Engineer: An aspartate in a loop near the N-terminus marks this site on our target, a bacterial thioredoxin-dependent peroxiredoxin. The binder is a nanobody, numbered sequentially along its chain rather than by an antibody scheme.

The target is: MPLKPGDPAPDFSLPDGNGNPVNLKDFRGKWVVLYFYPRDNTPGCTTEACGFRDAYADYEASDVVVLGVSTDDAKSHTKFTTKYNLPFPLLTDADGAVSTAYESYGLKKFMGKEYMGISRNTFLIDPDGKIAKVYLKVKPDNHAAQILEDLAALRA

The starting nanobody is: QVQLQESGGGLVQPGGSLRLSCAASGSSFTILRAGWYRQDPGKGRELVALINKYGEPQYAGSVKGRFTISRDNAKNTVYLEMSSLKPEDTAVYYCNAYVMGSDRRVEAFWGQGTQVTVSS

A model of the two together, with the target as the first chain:
């Protein structure tokens, strides 16, 4: 069965843009928005990241952590963060292990070429480390706002 | 700690068949996904086939219809059945597995490779 609400979220320790480990377990007591995206500095991924940036004050006010994950290295993440003033960490899953645990890494095809890539999925994780909601094949527009609405409903 | 050991490589004529095995050993683990990659000298590794924890396979276009990936969870072993082999399939074949331990963390492991040579 795919990951579903109520399942324990797969654990991880992944480096941020400065190489510092970010551990999922450190966010117990807070809601976590964990989003997987294909690649830094592409139009869809930029729209998605900027959506979270523009909504970030609301996420902070709700004590919600936002974490982005891709296979890009720390240098790429730092450039992406700086260019768009992203106020949340981008984490490097270099070998795709965490993305695989979240069922978000697999064979992709683009213009006849095959490669291993990340699927655009988001996981809302509750303060006990359990999956609360799964968003598959996310469309970048309005995604950050939709999560805030869903979170308000889950907390109510 | 998990270790992966490939076996079953060798020399075979064009049109022939081989079965590769990848045995995973260690304590308390679950294979979430496994796969076979291959590498020619001087090139990067090319994906051949993947299998998820539900037994659902994916194949590179170059091998689809000729290769079959499977897994035996009781033996913690992943197989690649190769048929209709071509000289282009000559490579070192590597097993890869994404493994969840009892701490619910996932790590990727690689085997040391097994040579497949398709030559008349």
């Amino acid at each position: 069965m795919p990951l579903k609400p109520g399942d324990p979220a797969p654990d991880f320790s992944l480096p941020d843009g400065n190489g510092n480990p970010v551990n999922l377990k450190d966010f117990r007591g807070k809601w976590v928005v964990l989003y997987f995206y294909p690649r830094d500095n592409t139009p869809g991924c930029t729209t998605e990241a900027c959506g979270f940036r523009d909504a970030y004050a609301d996420y902070e006010a709700s004590d919600v952590v936002v974490l982005g994950v891709s296979t890009d290295d720390a240098k790429s993440h730092t450039k992406f963060t700086t260019k768009y003033n992203l106020p949340f960490p981008l984490l490097t899953d270099a070998d795709g292990a965490v993305s695989t645990a979240y069922e978000s890494y697999g064979l992709k095809k683009f213009m006849g070429k095959e490669y291993m890539g990340i699927s655009r999925n988001t996981f809302l994780i509750d303060p006990d480390g359990k999956i609360a909601k799964v968003y598959l094949k996310v469309k970048p527009d309005n995604h950050a706002a939709q999560i805030l609405e869903d979170l308000a409903a889950l907390r109510a | 700690q998990v270790q992966l050991q490939e076996s079953g490589g060798g020399l075979v004529q064009p049109g022939g068949s081989l079965r590769l095995s990848c045995a995973a050993s260690g304590s308390s683990f679950t294979i979430l996904r496994a796969g076979w990659y291959r590498q020619d000298p001087g090139k990067g590794r090319e994906l051949v086939a993947l299998i998820n924890k539900y037994g659902e396979p994916q194949y590179a276009g170059s091998v689809k219809g000729r290769f079959t990936i499977s897994r035996d969870n009781a033996k913690n072993t992943v197989y690649l059945e190769m048929s209709s082999l071509k000289p282009e399939d000559t490579a070192v074949y590597y097993c890869n597995a994404y493994v969840m331990g009892s701490d619910r963390r996932v790590e990727a492991f690689w085997g040391q490779g097994t040579q497949v040579t398709v030559s008349s």

Analyst: Every structure and every effect on binding here is a computed prediction, not a measurement.

Engineer: Is the R105E mutant, in the binder's CDR3, predicted to bind less well than the start?

Analyst: Yes, far less well. R105 lies against that aspartate, target D11, and forms a salt bridge with it. Glutamate would put two negative charges together, which may be why the mutant has no reliable placement on the target.

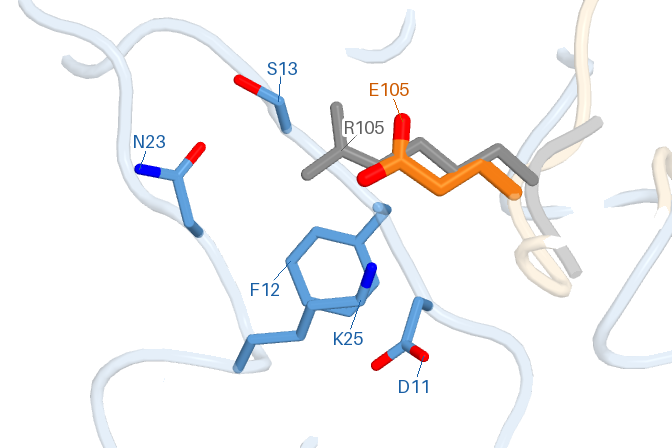
R105E near target D11, F12 and K25, with the old side chain gray, the new one orange and target residues blue. The close-ups each come from a single predicted structure, whose polar contacts are dashed; the text follows the consensus of the predictions, so the two can differ.

Engineer: Tighter or looser predicted binding after R105K?

Analyst: Looser. Lysine keeps the positive charge but only grazes target D11, and the salt bridge goes. Charge alone seems a poor substitute for arginine's reach and its flat, hydrogen-bonding guanidinium group.

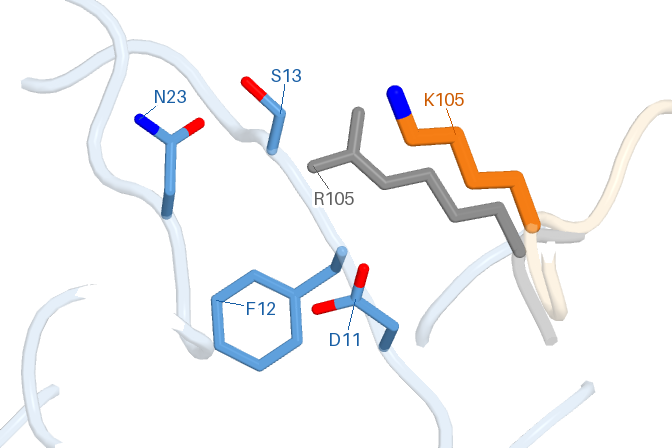
R105K near target D11, F12 and S13.

Engineer: Does Y98L, also in CDR3, disrupt the modelled association?

Analyst: Yes, severely. Binder Y98 rests on target G96, A97 and T100 and hydrogen-bonds to the backbone of D95. Leucine has neither the ring nor the hydroxyl, and no convincing complex emerges.

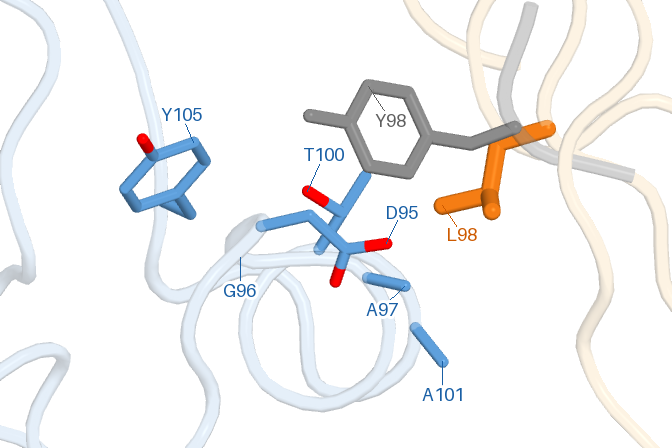
Y98L beside target D95, G96, A97 and T100.

Engineer: Should we expect the CDR3 mutant R104L to bind less well?

Analyst: No, about as well. The hydrogen bond to the backbone of target P8 goes, but leucine still touches that proline and keeps the main-chain hydrogen bond with D11. Binder R105 also picks up target F12. Arginine looks dispensable at 104, but the starting design remains the current lead.

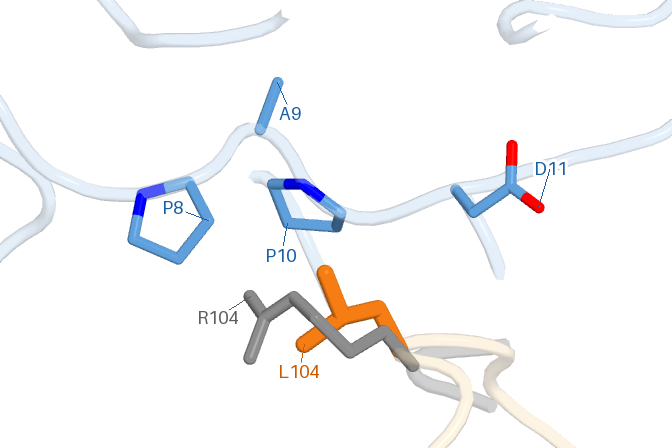
R104L beside target P8, A9, P10 and D11.

Engineer: Does Y98F come out tighter or looser?

Analyst: Much looser in the prediction, with no dependable pose. Phenylalanine keeps the ring and drops only the hydroxyl, which suggests that the hydrogen bond to the target's D95 backbone matters greatly.

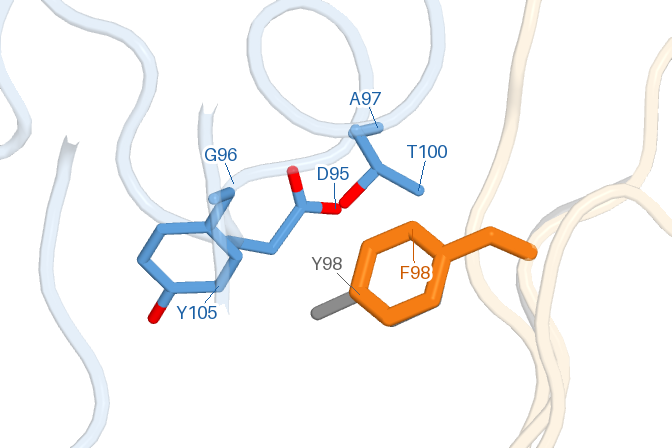
Y98F with target D95, T100 and Y105.

Engineer: Is R105Q predicted to disrupt association?

Analyst: Yes, badly, and the binder's position becomes uncertain. Glutamine can donate hydrogen bonds, but being neutral it cannot replace the salt bridge to target D11.

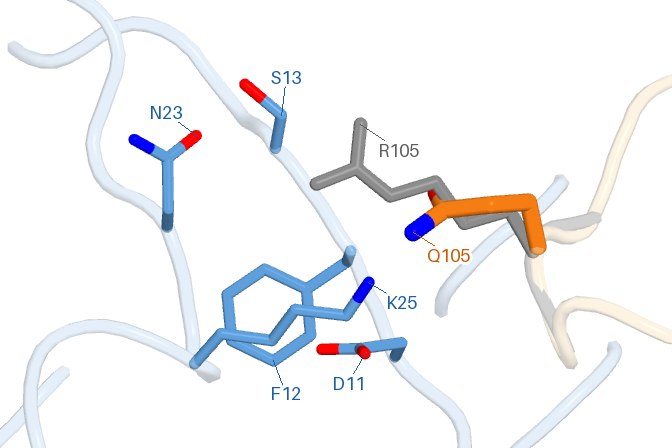
R105Q near target D11, S13 and K25.

Engineer: Does R105A bind less well than the current lead in the model?

Analyst: Yes, by a wide margin, and it finds no settled pose. A methyl group offers neither the charge nor the long surface that arginine presents to target D11.

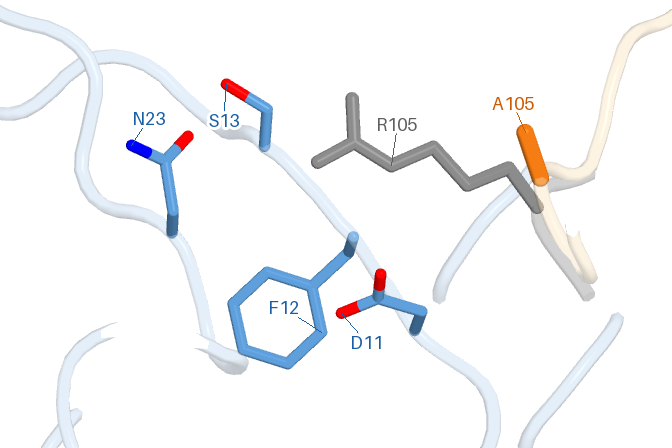
R105A near target D11, F12 and N23.

Engineer: And R105S, tighter or looser?

Analyst: Far looser, as computed, again without a trustworthy pose. Serine's hydroxyl is uncharged and probably too close to the main chain to take over the interaction with target D11.

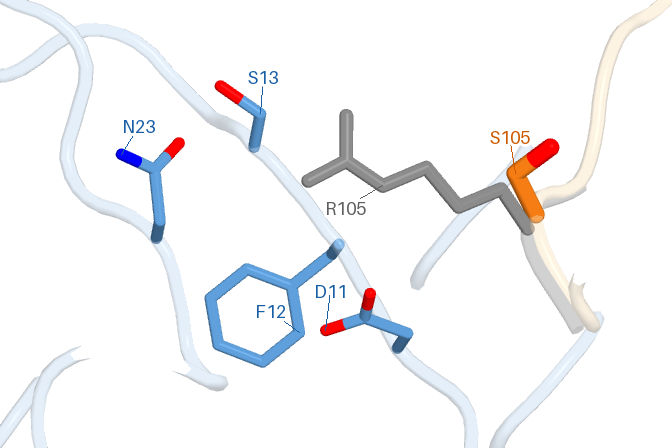
R105S near target D11, S13 and N23.

Engineer: Does Q58F, in CDR2, disrupt the predicted association?

Analyst: Yes, strongly. Binder Q58 leans on target L107. Phenylalanine might seem a natural partner for leucine, yet the mutant cannot be placed with confidence. The rigid ring may not fit, but the contacts don't establish the cause.

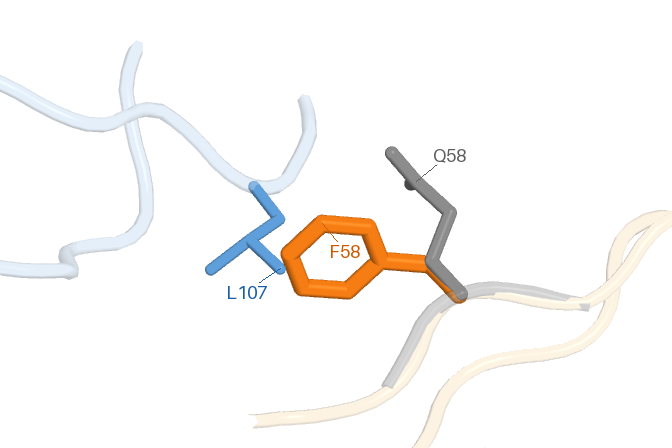
Q58F beside target L107, with the mutant laid onto the earlier design's pose.

Engineer: Is V106A, in CDR3, expected to bind less well?

Analyst: No, far better, and it becomes the current lead. Valine touches target A97 and A101, while alanine keeps only A97, and binder R105 gains contact with target F12. That contact also appears with R104L without benefit, so it is unlikely to be the whole reason. Perhaps the smaller side chain lets CDR3 settle more comfortably against the target's helix.

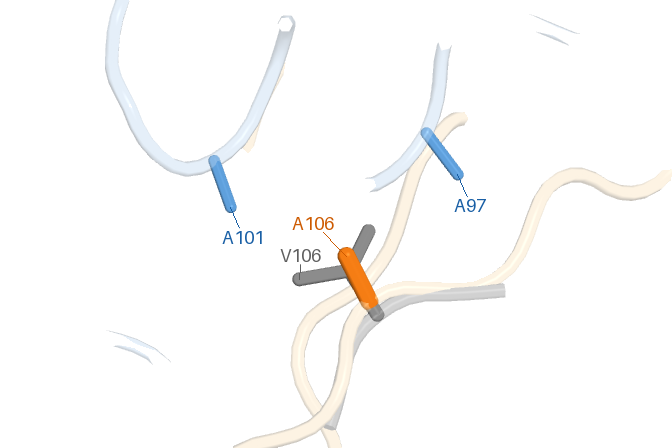
V106A beside target A97 and A101.

Engineer: From that new lead, is modelled binding tighter or looser after A106Y?

Analyst: Much looser. Alanine sits against target A97, whereas tyrosine yields no credible complex. With alanine ahead of both valine and tyrosine, the likely lesson is that room here is limited.

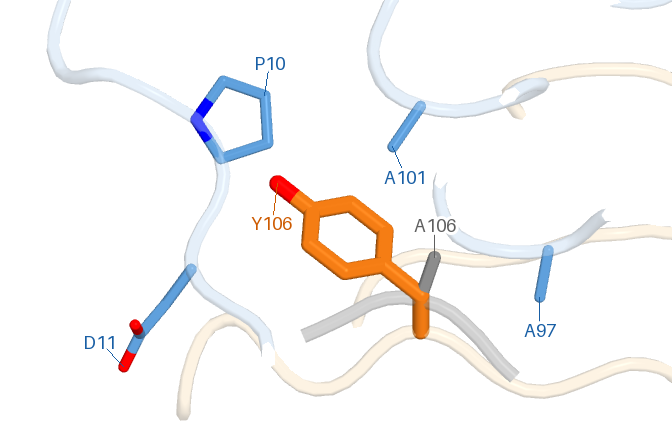
A106Y among target P10, D11, A97 and A101.

Engineer: Does Y98K disrupt the computed association?

Analyst: Yes, heavily, leaving the pose unresolved. Lysine could donate a hydrogen bond, but its flexible, charged chain probably cannot mimic a flat ring that covers target G96, A97 and T100 while holding a hydroxyl at the D95 backbone.

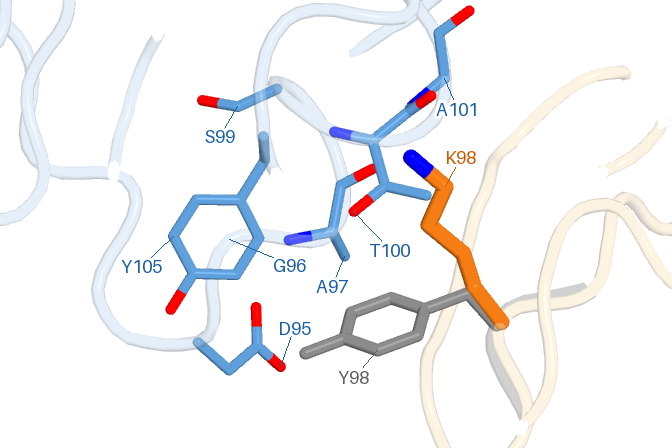
Y98K near target D95, G96, A97 and T100, with the mutant laid onto the earlier design's pose.

Engineer: Does the CDR3 swap A108S weaken predicted binding?

Analyst: No, it is about the same. Alanine only brushes target D95 and A97, while serine hydrogen-bonds to D95. The new bond may merely repay the cost of displacing water. Alanine stays.

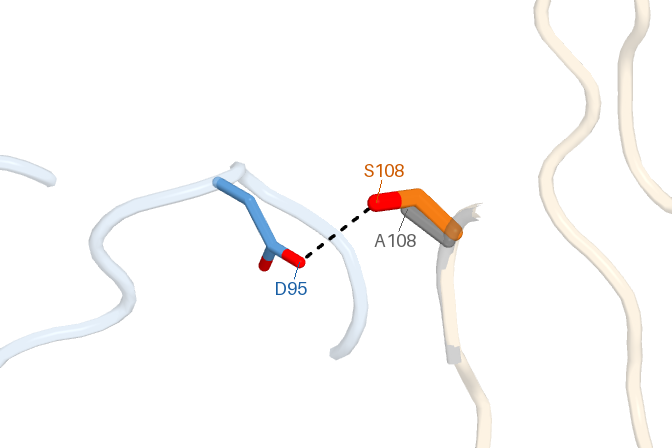
A108S beside target D95.

Engineer: Tighter or looser after K53R, in CDR2?

Analyst: Neither, really, by prediction. Lysine's salt bridge with target E103 gives way to a glancing contact from arginine, so that bridge seems to contribute little. The current lead keeps lysine.

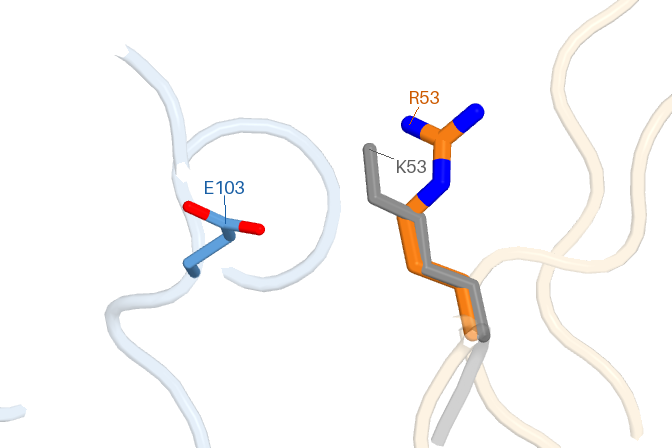
K53R beside target E103.

Engineer: Is association expected to suffer with R105G?

Analyst: Yes, greatly. Glycine loses the salt bridge and the contact with target F12, and scarcely reaches D11. Neighbouring binder R104 also loses its packing against target P8 and its main-chain bond to D11, suggesting that this whole stretch of CDR3 loosens.

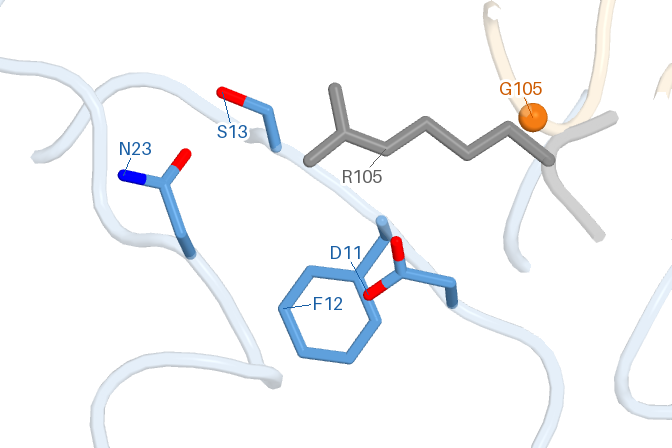
R105G near target D11, F12 and S13.

Engineer: Is R33L, in CDR1, predicted to bind less well than the current lead?

Analyst: No, better, and the swap is carried forward. Arginine hydrogen-bonds to target T100 and the backbone of target Y105. Leucine gives up both bonds but stays against T100. Binder L32 now reaches T100 too, and binder Y98 meets target Y105, although binder R105 leaves target F12. Closer packing, without a charge to bury, may outweigh the lost bonds.

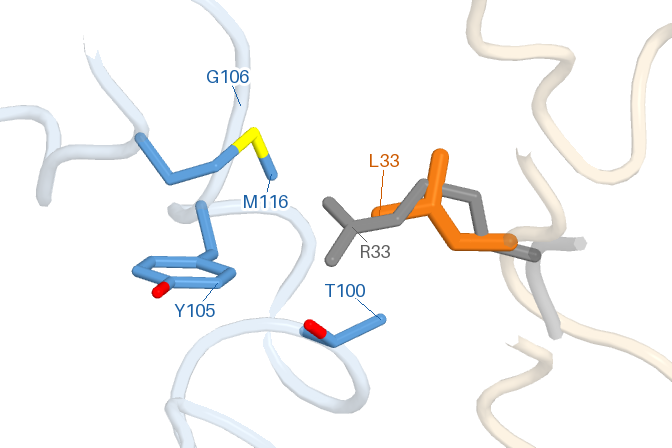
R33L among target T100, Y105, G106 and M116.

Engineer: Does K53I tighten or loosen modelled binding?

Analyst: It loosens it greatly, so lysine stays. In the current lead, K53 only skims target M1 and E103. Isoleucine makes no consistent contact, and binder R104 loses a hydrogen bond to the backbone of target A9. A branched, nonpolar residue may suit this spot less than lysine or arginine, but the local contacts don't explain so large a drop.

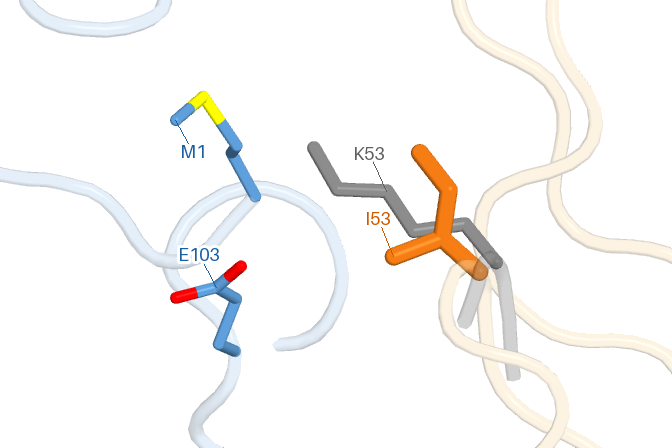
K53I near target M1 and E103.

Engineer: Which design comes out best overall?

Analyst: R33L/V106A, predicted to bind far better than the start, with a confidently modelled interface.

Its sequence is: QVQLQESGGGLVQPGGSLRLSCAASGSSFTILLAGWYRQDPGKGRELVALINKYGEPQYAGSVKGRFTISRDNAKNTVYLEMSSLKPEDTAVYYCNAYVMGSDRRAEAFWGQGTQVTVSS

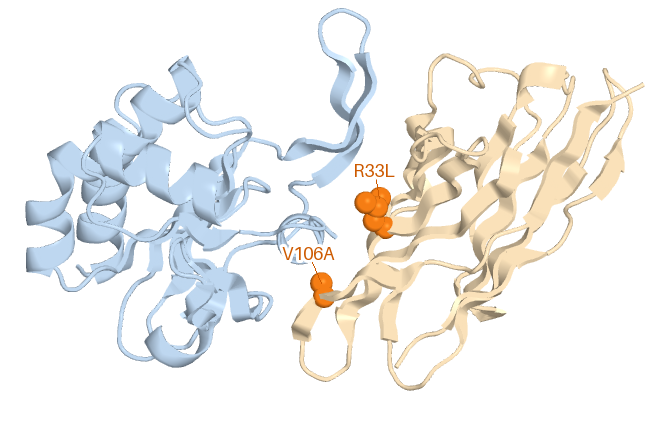
The final complex, with the target pale blue, the binder pale orange and the R33L/V106A side chains as orange spheres.

Engineer: So what does this target want from a binder?

Analyst: The predictions favor two CDR3 anchors: arginine at 105, paired with target D11, and tyrosine at 98, with its ring over target G96, A97 and T100 and its hydroxyl at the D95 backbone. They prefer a small alanine at binder 106, against target A97, and leucine over arginine at binder 33, against target T100. Binder 104 bonds to D11 through its main chain and accepts leucine, while 108 takes alanine or serine.

Around these, binder L47, L50 and Q58 cover target L107, and binder Y54 hydrogen-bonds to target M1 and E103, though of those positions only 58 is probed by a swap.

The predictions argue against replacing either anchor, even with a close relative, and against a bulky residue at 106, phenylalanine at 58 or isoleucine at 53. Beyond the anchors, they tend to favor a comfortable fit over extra polar bonds.